The target is a bacterial gamma-glutamylcyclotransferase AIG2-like domain-containing protein.

Target sequence: MQRLFVYGSLGPGRPNEHLMQKIGGQWQAASLRGRLLEKGWGAGMGFPGLAIDADGEEIHGHVFVSDRLAEHWPALDEFEGSEYRRVATRVTLADGAQVDAYVYALRD

Starting nanobody, numbered sequentially along the chain: EVQLVESGGGVVQPGGSLRLSCVASRITSSLKFMAWYRQTPGNQRDWLATIFGKGSTDYADSVKGRFTVSRDNAKNTVYLQMNSLRPEDTALYYCRDLRRNYWGQGTLVTVSS

In silico complex, binder last:
């Protein structure tokens, strides 16, 4: 899968974007349903963690699209750490299309 | 409570070298995801280099090949080795903990002819 939904510090214009920029790819505005909770190390930076929940709120973020993600998943998994899990989900793009993407959601 | 302290700044001639240090005063399991930045007056801090928990590194194009980031876990210290220094490298240099967003106070590097 060549997509990562980003809702925290890795996003465009955000403090850790440089980690994504060095991978190389394109950003697309997107959303998914869930809840943002004051959990995970990102919460201390002002980026609450995601719990995926179809009955939740619309969570706005961006999908990072890159063929190079496959070689970088281990580094991203390390950076996010054990408080999060990389899970497959569906996200809605700005034009309404739904696509598959990974997301780092709170470890239950 | 956690304090990052940079040191090693100073005045050098163009073409010279400096090694900067970033020491954490009270970290039990940290300095895993660290970055160096620099700032000139009136500008935003510019990212220069990152070191990951397993030791992989990444660099901004402007310093690639001249600067090297490294870590000594035994000393709880991250280093920035700066070679082939140029006048445009004159700046206040900061280290940052990427996951906790802690910054040091900065150490001044002046490259003057």
């Amino acid at each position: 899968m060549q997509r990562l939904f980003v809702y925290g510090s890795l996003g465009p214009g955000r403090p850790n974007e440089h980690l994504m920029q060095k991978i190389g790819g394109q950003w697309q505005a997107a959303s998914l349903r869930g809840r943002l909770l004051e959990k995970g190390w990102g919460a201390g930076m002002g980026f609450p963690g995601l719990a995926i929940d179809a009955d939740g709120e619309e969570i706005h973020g961006h999908v990072f699209v890159s063929d190079r993600l496959a070689e970088h998943w281990p580094a991203l998994d390390e950076f996010e750490g054990s408080e999060y899990r990389r899970v497959a989900t569906r996200v809605t793009l700005a034009d309404g299309a739904q696509v598959d993407a990974y997301v780092y959601a709170l470890r239950d | 409570e956690v304090q990052l302290v940079e040191s090693g700044g100073g005045v050098v001639q163009p073409g010279g070298s400096l090694r900067l240090s970033c020491v954490a005063s009270r970290i039990t399991s940290s300095l895993k995801f660290m970055a160096w930045y620099r700032q000139t007056p009136g500008n935003q801090r510019d990212w220069l280099a990152t070191i990951f928990g397993k030791g992989s590194t990444d660099y901004a194009d402007s310093v690639k090949g001249r600067f090297t980031v490294s870590r000594d876990n035994a000393k709880n210290t991250v280093y920035l080795q700066m070679n082939s220094l140029r006048p445009e490298d004159t700046a206040l240099y900061y280290c940052r903990d990427l996951r906790r967003n802690y910054w040091g106070q900065g150490t001044l590097v002046t490259v003057s002819s």

Every structure and outcome here is a prediction, and none rests on a binding measurement.

The first variant combines F52Y and G53N in CDR2 with L98V in CDR3, and it ranks far worse than the starting design. In the starting binder, F52 lies against target L19 and the G53 backbone hydrogen-bonds to target E78. Binder L98 packs on target H18 and F79 while its backbone bonds to N16. The variant has no reliable pose, and the loss cannot be assigned to any one replacement.

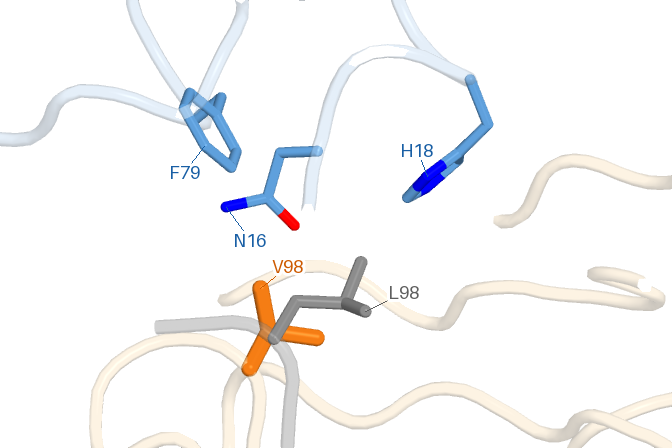
L98V beside target N16, H18 and F79, with the old side chain gray, the new one orange and the target's residues blue. In every panel, a dashed line is a polar contact in that particular model; the text follows the consensus of the predictions, so the two can differ.

N101Y, in CDR3 of the starting design, is expected to hurt. The asparagine rests on target M45, and tyrosine keeps that contact while reaching P15 as well. Elsewhere, binder framework residue W47 loses its packing on target K22. The larger ring may shift how the binder sits, so an added contact need not be a net gain.

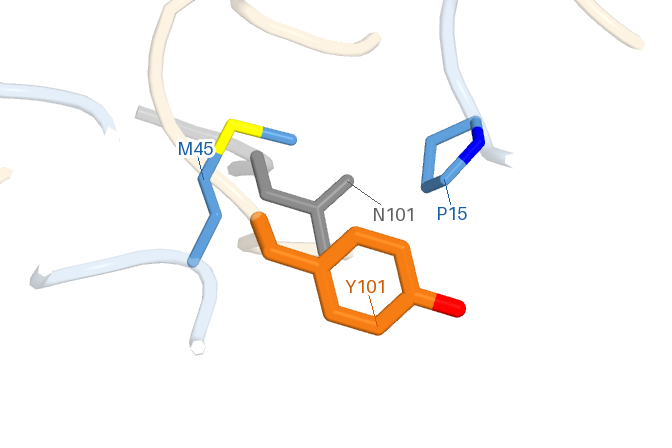
N101Y with target P15 and M45.

Together, F33I, G53P and R96G are computed to be highly unfavorable. Binder F33, in CDR1, normally packs on target E78 and F79, while R96, in CDR3, lies against target P15 and hydrogen-bonds to its backbone and to N16. The replacements remove a ring, constrain the CDR2 backbone and delete the arginine side chain. No dependable pose remains to show which matters most.

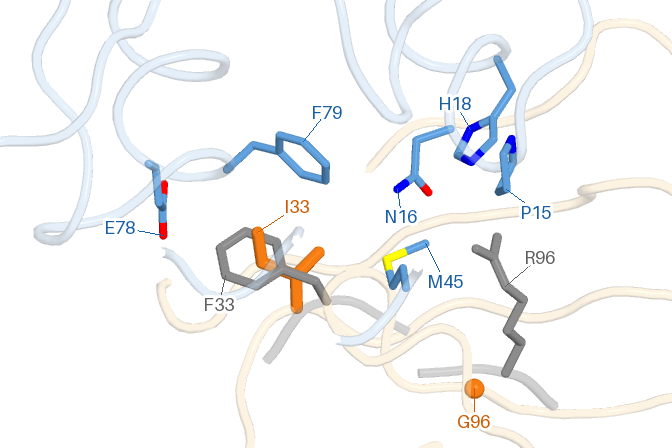
F33I and R96G with target P15, N16, H18, M45, E78 and F79.

R96H alone is far inferior to the starting design by the score. Histidine only grazes target P15, and the hydrogen bonds to the P15 backbone and N16 are gone. Arginine carries several hydrogen-bond donors at the end of a long chain, and that reach is probably what this target loop requires.

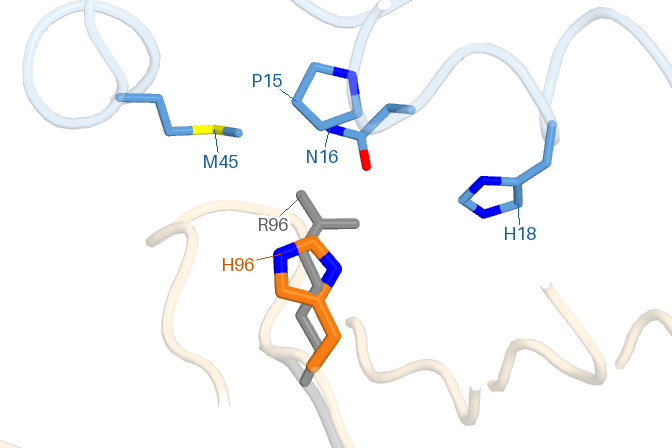
R96H with target P15, N16, H18 and M45.

The combination of F33H, G53D and L98S ranks much worse, and its placement on the target is uncertain. Serine gives up the hydrophobic bulk that binder L98 sets against target H18 and F79, and aspartate brings a negative charge near target E78. Either could be costly, but this variant does not separate them from the histidine at 33.

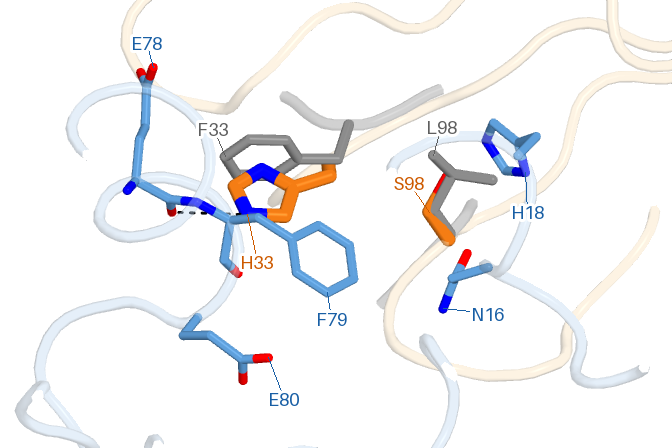
L98S and F33H with target N16, H18, E78, F79 and E80.

R99G, in CDR3, is expected to hurt greatly. The binder's arginine packs on the aromatic target residues W41 and F79, and with glycine there is no trustworthy pose. Glycine both removes the side chain and loosens the loop, so lost packing and added flexibility are each plausible causes.

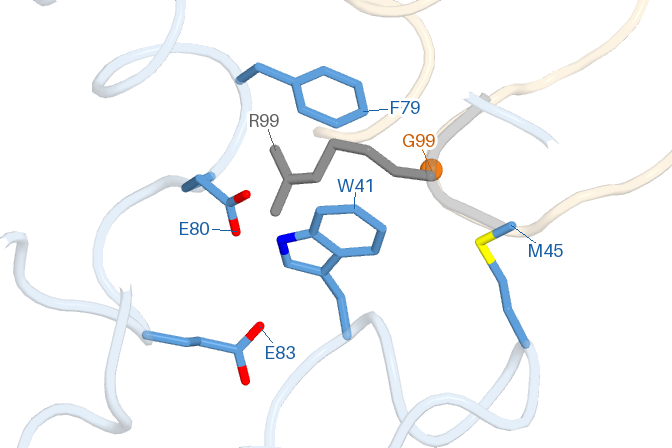
R99G, laid onto the earlier design's pose, with target W41, M45, F79, E80 and E83.

With F52L, Y59W and R99H, the design ranks better and becomes the best design so far. Binder H99 preserves the packing on target W41 and F79 and adds hydrogen bonds to W41 and the F79 backbone. A ring with polar nitrogens seems well suited to doing both jobs. Binder L52 packs on target E78 and F79, where F52 had touched L19, while W59 does not hold the backbone bond that Y59 made to target K22.

Nearby, binder S56 and the G55 backbone gain hydrogen bonds to target E78, although binder F33 loses its packing on E78 and L98 its packing on H18. All three replacements are carried forward, and none can be credited alone.

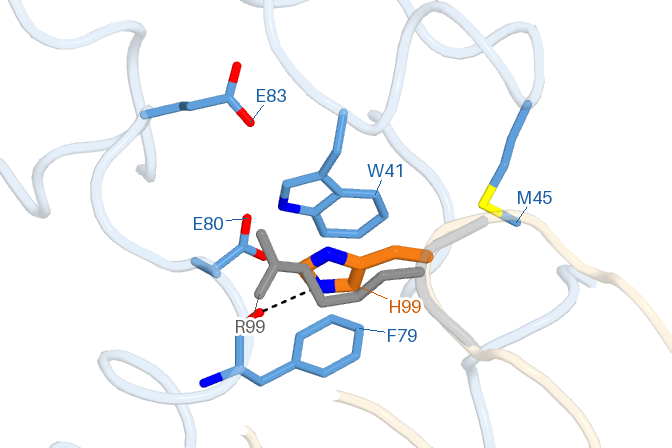
R99H with target W41, M45, F79, E80 and E83.

L52N is inferior by the score to this new best design. Asparagine hydrogen-bonds to target E78 and still packs there, but loses leucine's contact with F79. Binder F33 and L98 recover their packing on target E78 and H18, respectively, while binder K54 and G55 lose their hold on E78. The new polar contact apparently does not repay the lost hydrophobic packing and backbone bonds.

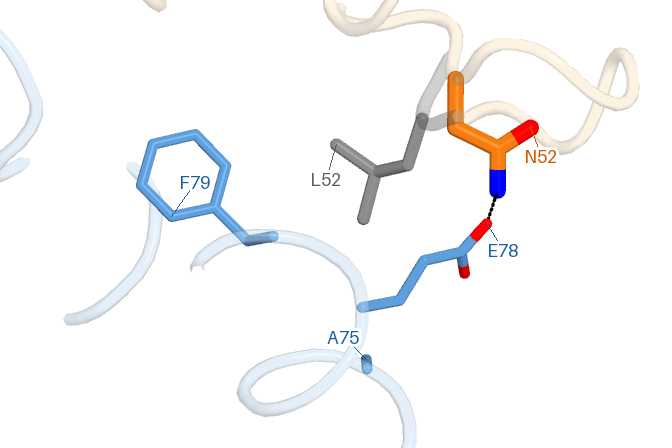
L52N with target A75, E78 and F79.

F33H by itself is computed to be favorable and joins the best design so far. Phenylalanine at this stage touches only target F79, whereas histidine packs on E78 and F79 and hydrogen-bonds to the E78 backbone. The benefit probably comes from keeping a flat ring while adding a donor. Binder L52 shifts from target F79 to A75, L98 regains target H18, and binder G55 and S56 lose their bonds to E78. The earlier poor result with F33H therefore likely reflects the replacements that accompanied it.

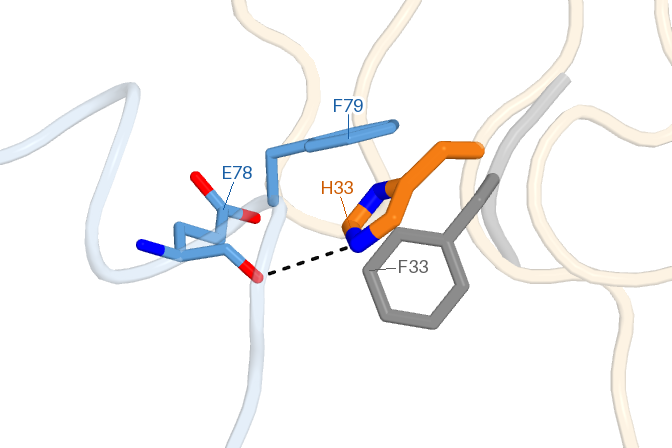
F33H with target E78 and F79.

A variant with L52R, G53L and S56N, all in CDR2, ranks far worse. Arginine packs on target A75 and E78 as leucine did, with no salt bridge despite the opposite charge of E78. Binder position 53 still just brushes E78, and N56 has no lasting contact. Binder H33 loses its bond to the target E78 backbone and H99 its bond to W41, suggesting that the altered loop disturbs other parts of the interface.

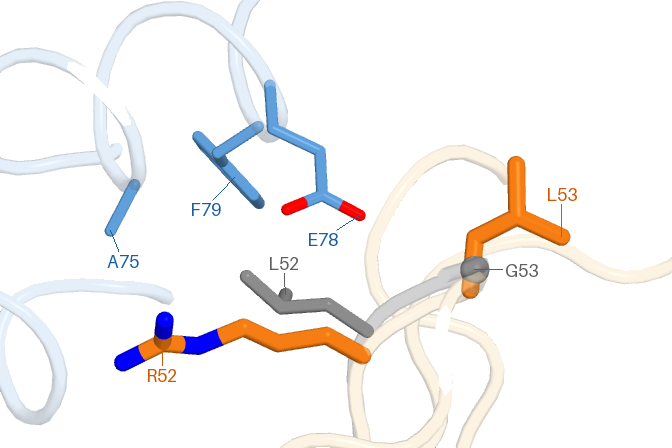
L52R and G53L with target A75, E78 and F79.

R96E is computed to be strongly unfavorable. The binder's glutamate makes no steady contact, so the packing on target P15 and the bonds to its backbone and N16 all disappear. A carboxylate cannot donate a hydrogen bond to a backbone carbonyl. Like R96H, this points to a need for arginine's length and donors.

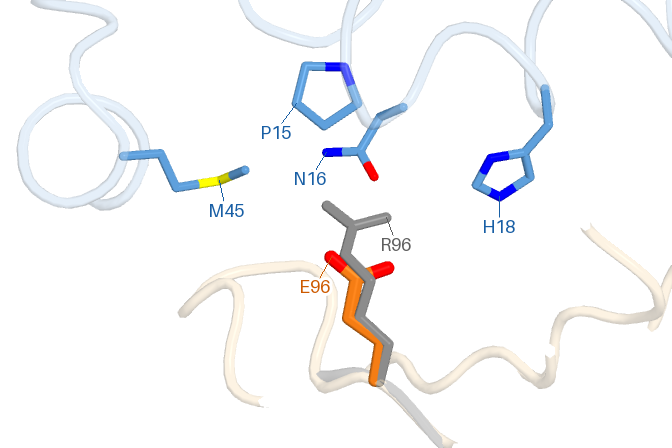
R96E with target P15, N16, H18 and M45.

Pairing T50L in CDR2 with L98T is expected to hurt a great deal. Binder position 50 trades a hydrogen bond to target H18 for packing on L19. Threonine at 98 keeps target F79 but loses both H18 and the backbone bond to N16. Binder H33 gains a bond to the F79 backbone and L52 gains packing on F79, evidently too little to compensate. Both replacements withdraw a contact from target H18, and their effects cannot be separated.

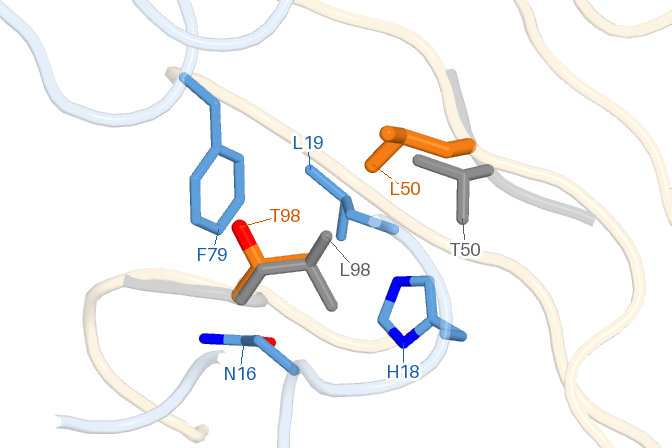
L98T and T50L with target N16, H18, L19 and F79.

D58E with L98R is far inferior by the score. Binder D58, in CDR2, packs on target K22 and forms a salt bridge with it, and glutamate retains the charge on a longer chain. Arginine at 98 is the more drastic change, putting a charge where leucine meets target H18 and F79. With no convincing pose, however, the cause stays open.

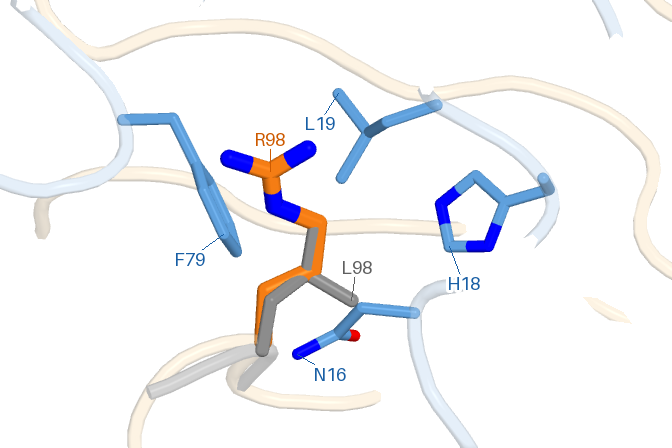
L98R, laid onto the earlier design's pose, with target N16, H18, L19 and F79.

On its own, L98E ranks much worse. Glutamate keeps the backbone bond to target N16 and the packing on F79, and it replaces packing on H18 with a hydrogen bond. Binder H33 also gains a bond to the F79 backbone. The contacts alone do not explain so large a drop, but partly burying a charge in a site suited to leucine may cost more than these bonds return.

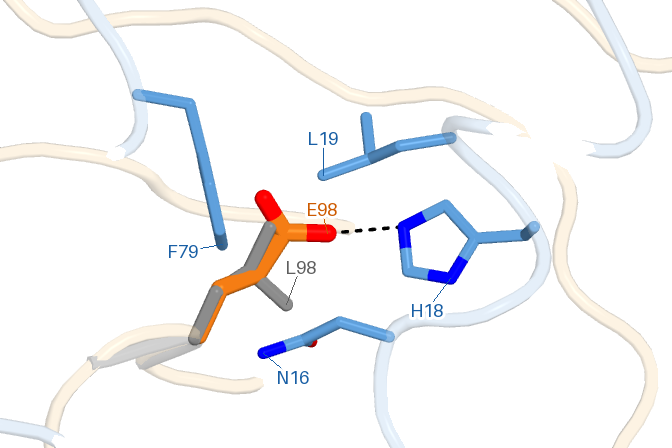
L98E with target N16, H18, L19 and F79.

L98A is also computed to be very unfavorable, and the binder has no well-defined pose. Alanine is nonpolar but probably too short to span target H18 and F79. Read alongside L98E, this suggests that binder position 98 needs both the size and the hydrophobic character of leucine.

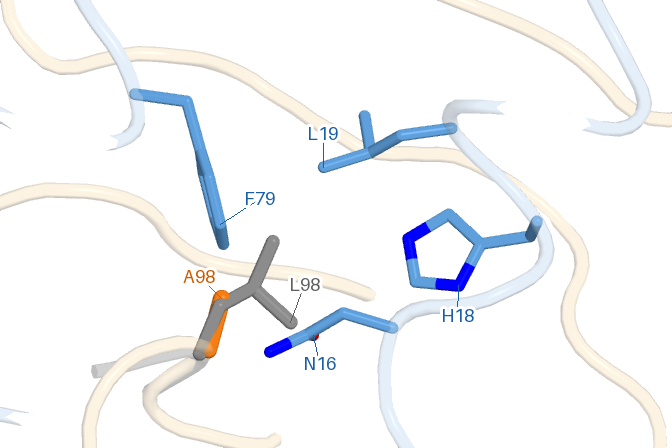
L98A with target N16, H18, L19 and F79.

G53K and N101H together are expected to hurt considerably. The binder's lysine, like the glycine before it, makes only glancing contact with target E78. Histidine at 101 packs on target P15 as well as M45, just as tyrosine did. These contacts leave the loss unexplained, though CDR2 may depend on the backbone freedom of glycine.

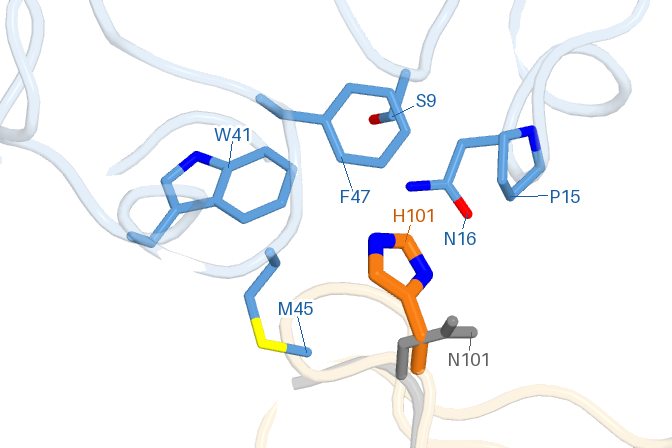
N101H with target S9, P15, N16, W41, M45 and F47.

The variant with L52F and D58W is superior by the score and becomes the best design so far. Binder W58 gives up aspartate's salt bridge to target K22 but packs across L19, K22, I23, H72 and A75. Its broad ring seems a good match for this largely nonpolar helical surface. The restored F52 lies on target E78 and F79, where leucine touched A75 and E78.

Binder H33 gains a bond to the target F79 backbone, and the G53 backbone bonds to E78 again. Binder T50 exchanges its bond to target H18 for packing on L19. The tryptophan is an appealing explanation, but the gain belongs to the pair, and both are kept.

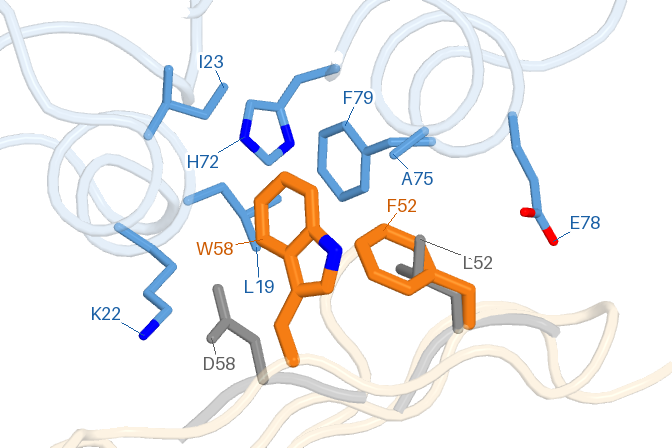
D58W and L52F with target L19, K22, I23, H72, A75, E78 and F79.

Combining F52R, R96H and N101S ranks far worse and yields no credible pose. These replacements remove the binder's ring from target E78 and F79, take arginine away from P15 and N16, and shorten the side chain on M45. R96H was very costly alone in the starting design and may be enough to account for the result.

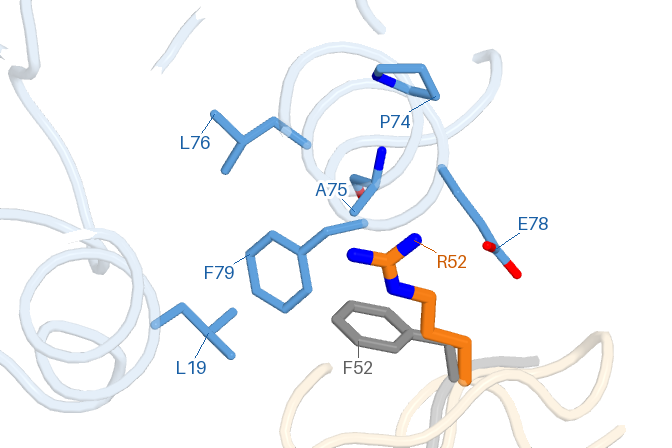
F52R, laid onto the earlier design's pose, with target L19, P74, A75, L76, E78 and F79.

W59R is computed to be about neutral, so tryptophan stays. In the best design so far, binder position 59 again hydrogen-bonds to target K22 through its backbone, and arginine does the same. A contact made by the backbone would explain why such different side chains fare alike.

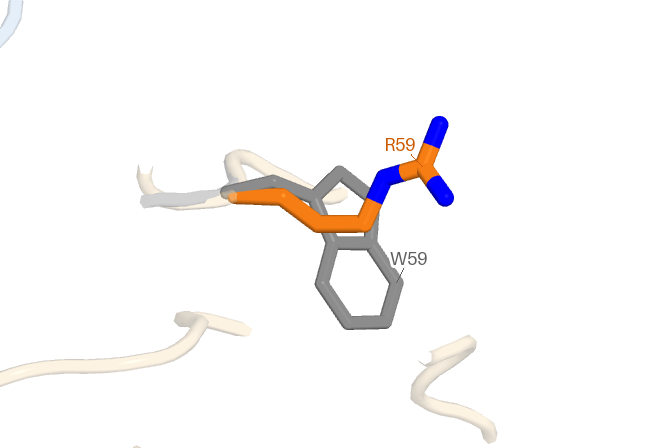
W59R, with no target residue close enough to be drawn.

The best design overall carries F33H, D58W, Y59W and R99H, with position 52 back at its original phenylalanine. It ranks far better than the starting design, and its interface is predicted with confidence.

Final sequence: EVQLVESGGGVVQPGGSLRLSCVASRITSSLKHMAWYRQTPGNQRDWLATIFGKGSTWWADSVKGRFTVSRDNAKNTVYLQMNSLRPEDTALYYCRDLHRNYWGQGTLVTVSS

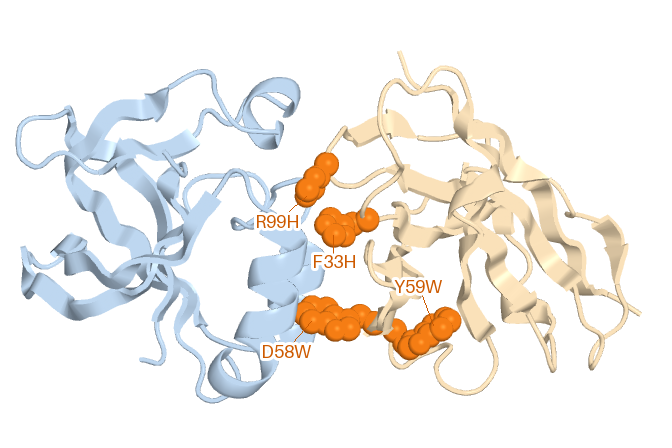
The whole final complex, with the target pale blue, the binder pale orange and the side chains that differ from the start as orange spheres.

The predictions favor a binder that surrounds target E78 and F79 with rings and hydrogen-bond donors. Histidine at binder position 33 packs there and bonds to the target backbone, the only gain shown by a single replacement. Histidine at 99 plays a similar role at target W41 and F79. Position 52 does best with a hydrophobic side chain, phenylalanine or leucine, while the backbones of binder G53 and K54 bond to target E78.

At the target's P15 and N16 loop, the predictions favor arginine at binder position 96, with leucine at 98 bridging to target H18 and F79. The best design also spreads tryptophan at 58 over the target surface from L19 and I23 to H72 and A75. The binder's framework contributes too: Y37 hydrogen-bonds to target H18, W47 packs on H18 and K22, and D61 forms a salt bridge with K22. Position 59 appears tolerant of different side chains.

The changes to avoid are a shorter or acidic residue at binder position 96, a small or charged one at 98, glycine at 99, asparagine at 52, and tyrosine in place of N101. Glycine is the safer choice at 53, since every variant replacing it ranks far worse, though always with other replacements present. Throughout, new hydrogen bonds tend to accompany predicted gains when the surrounding packing is preserved.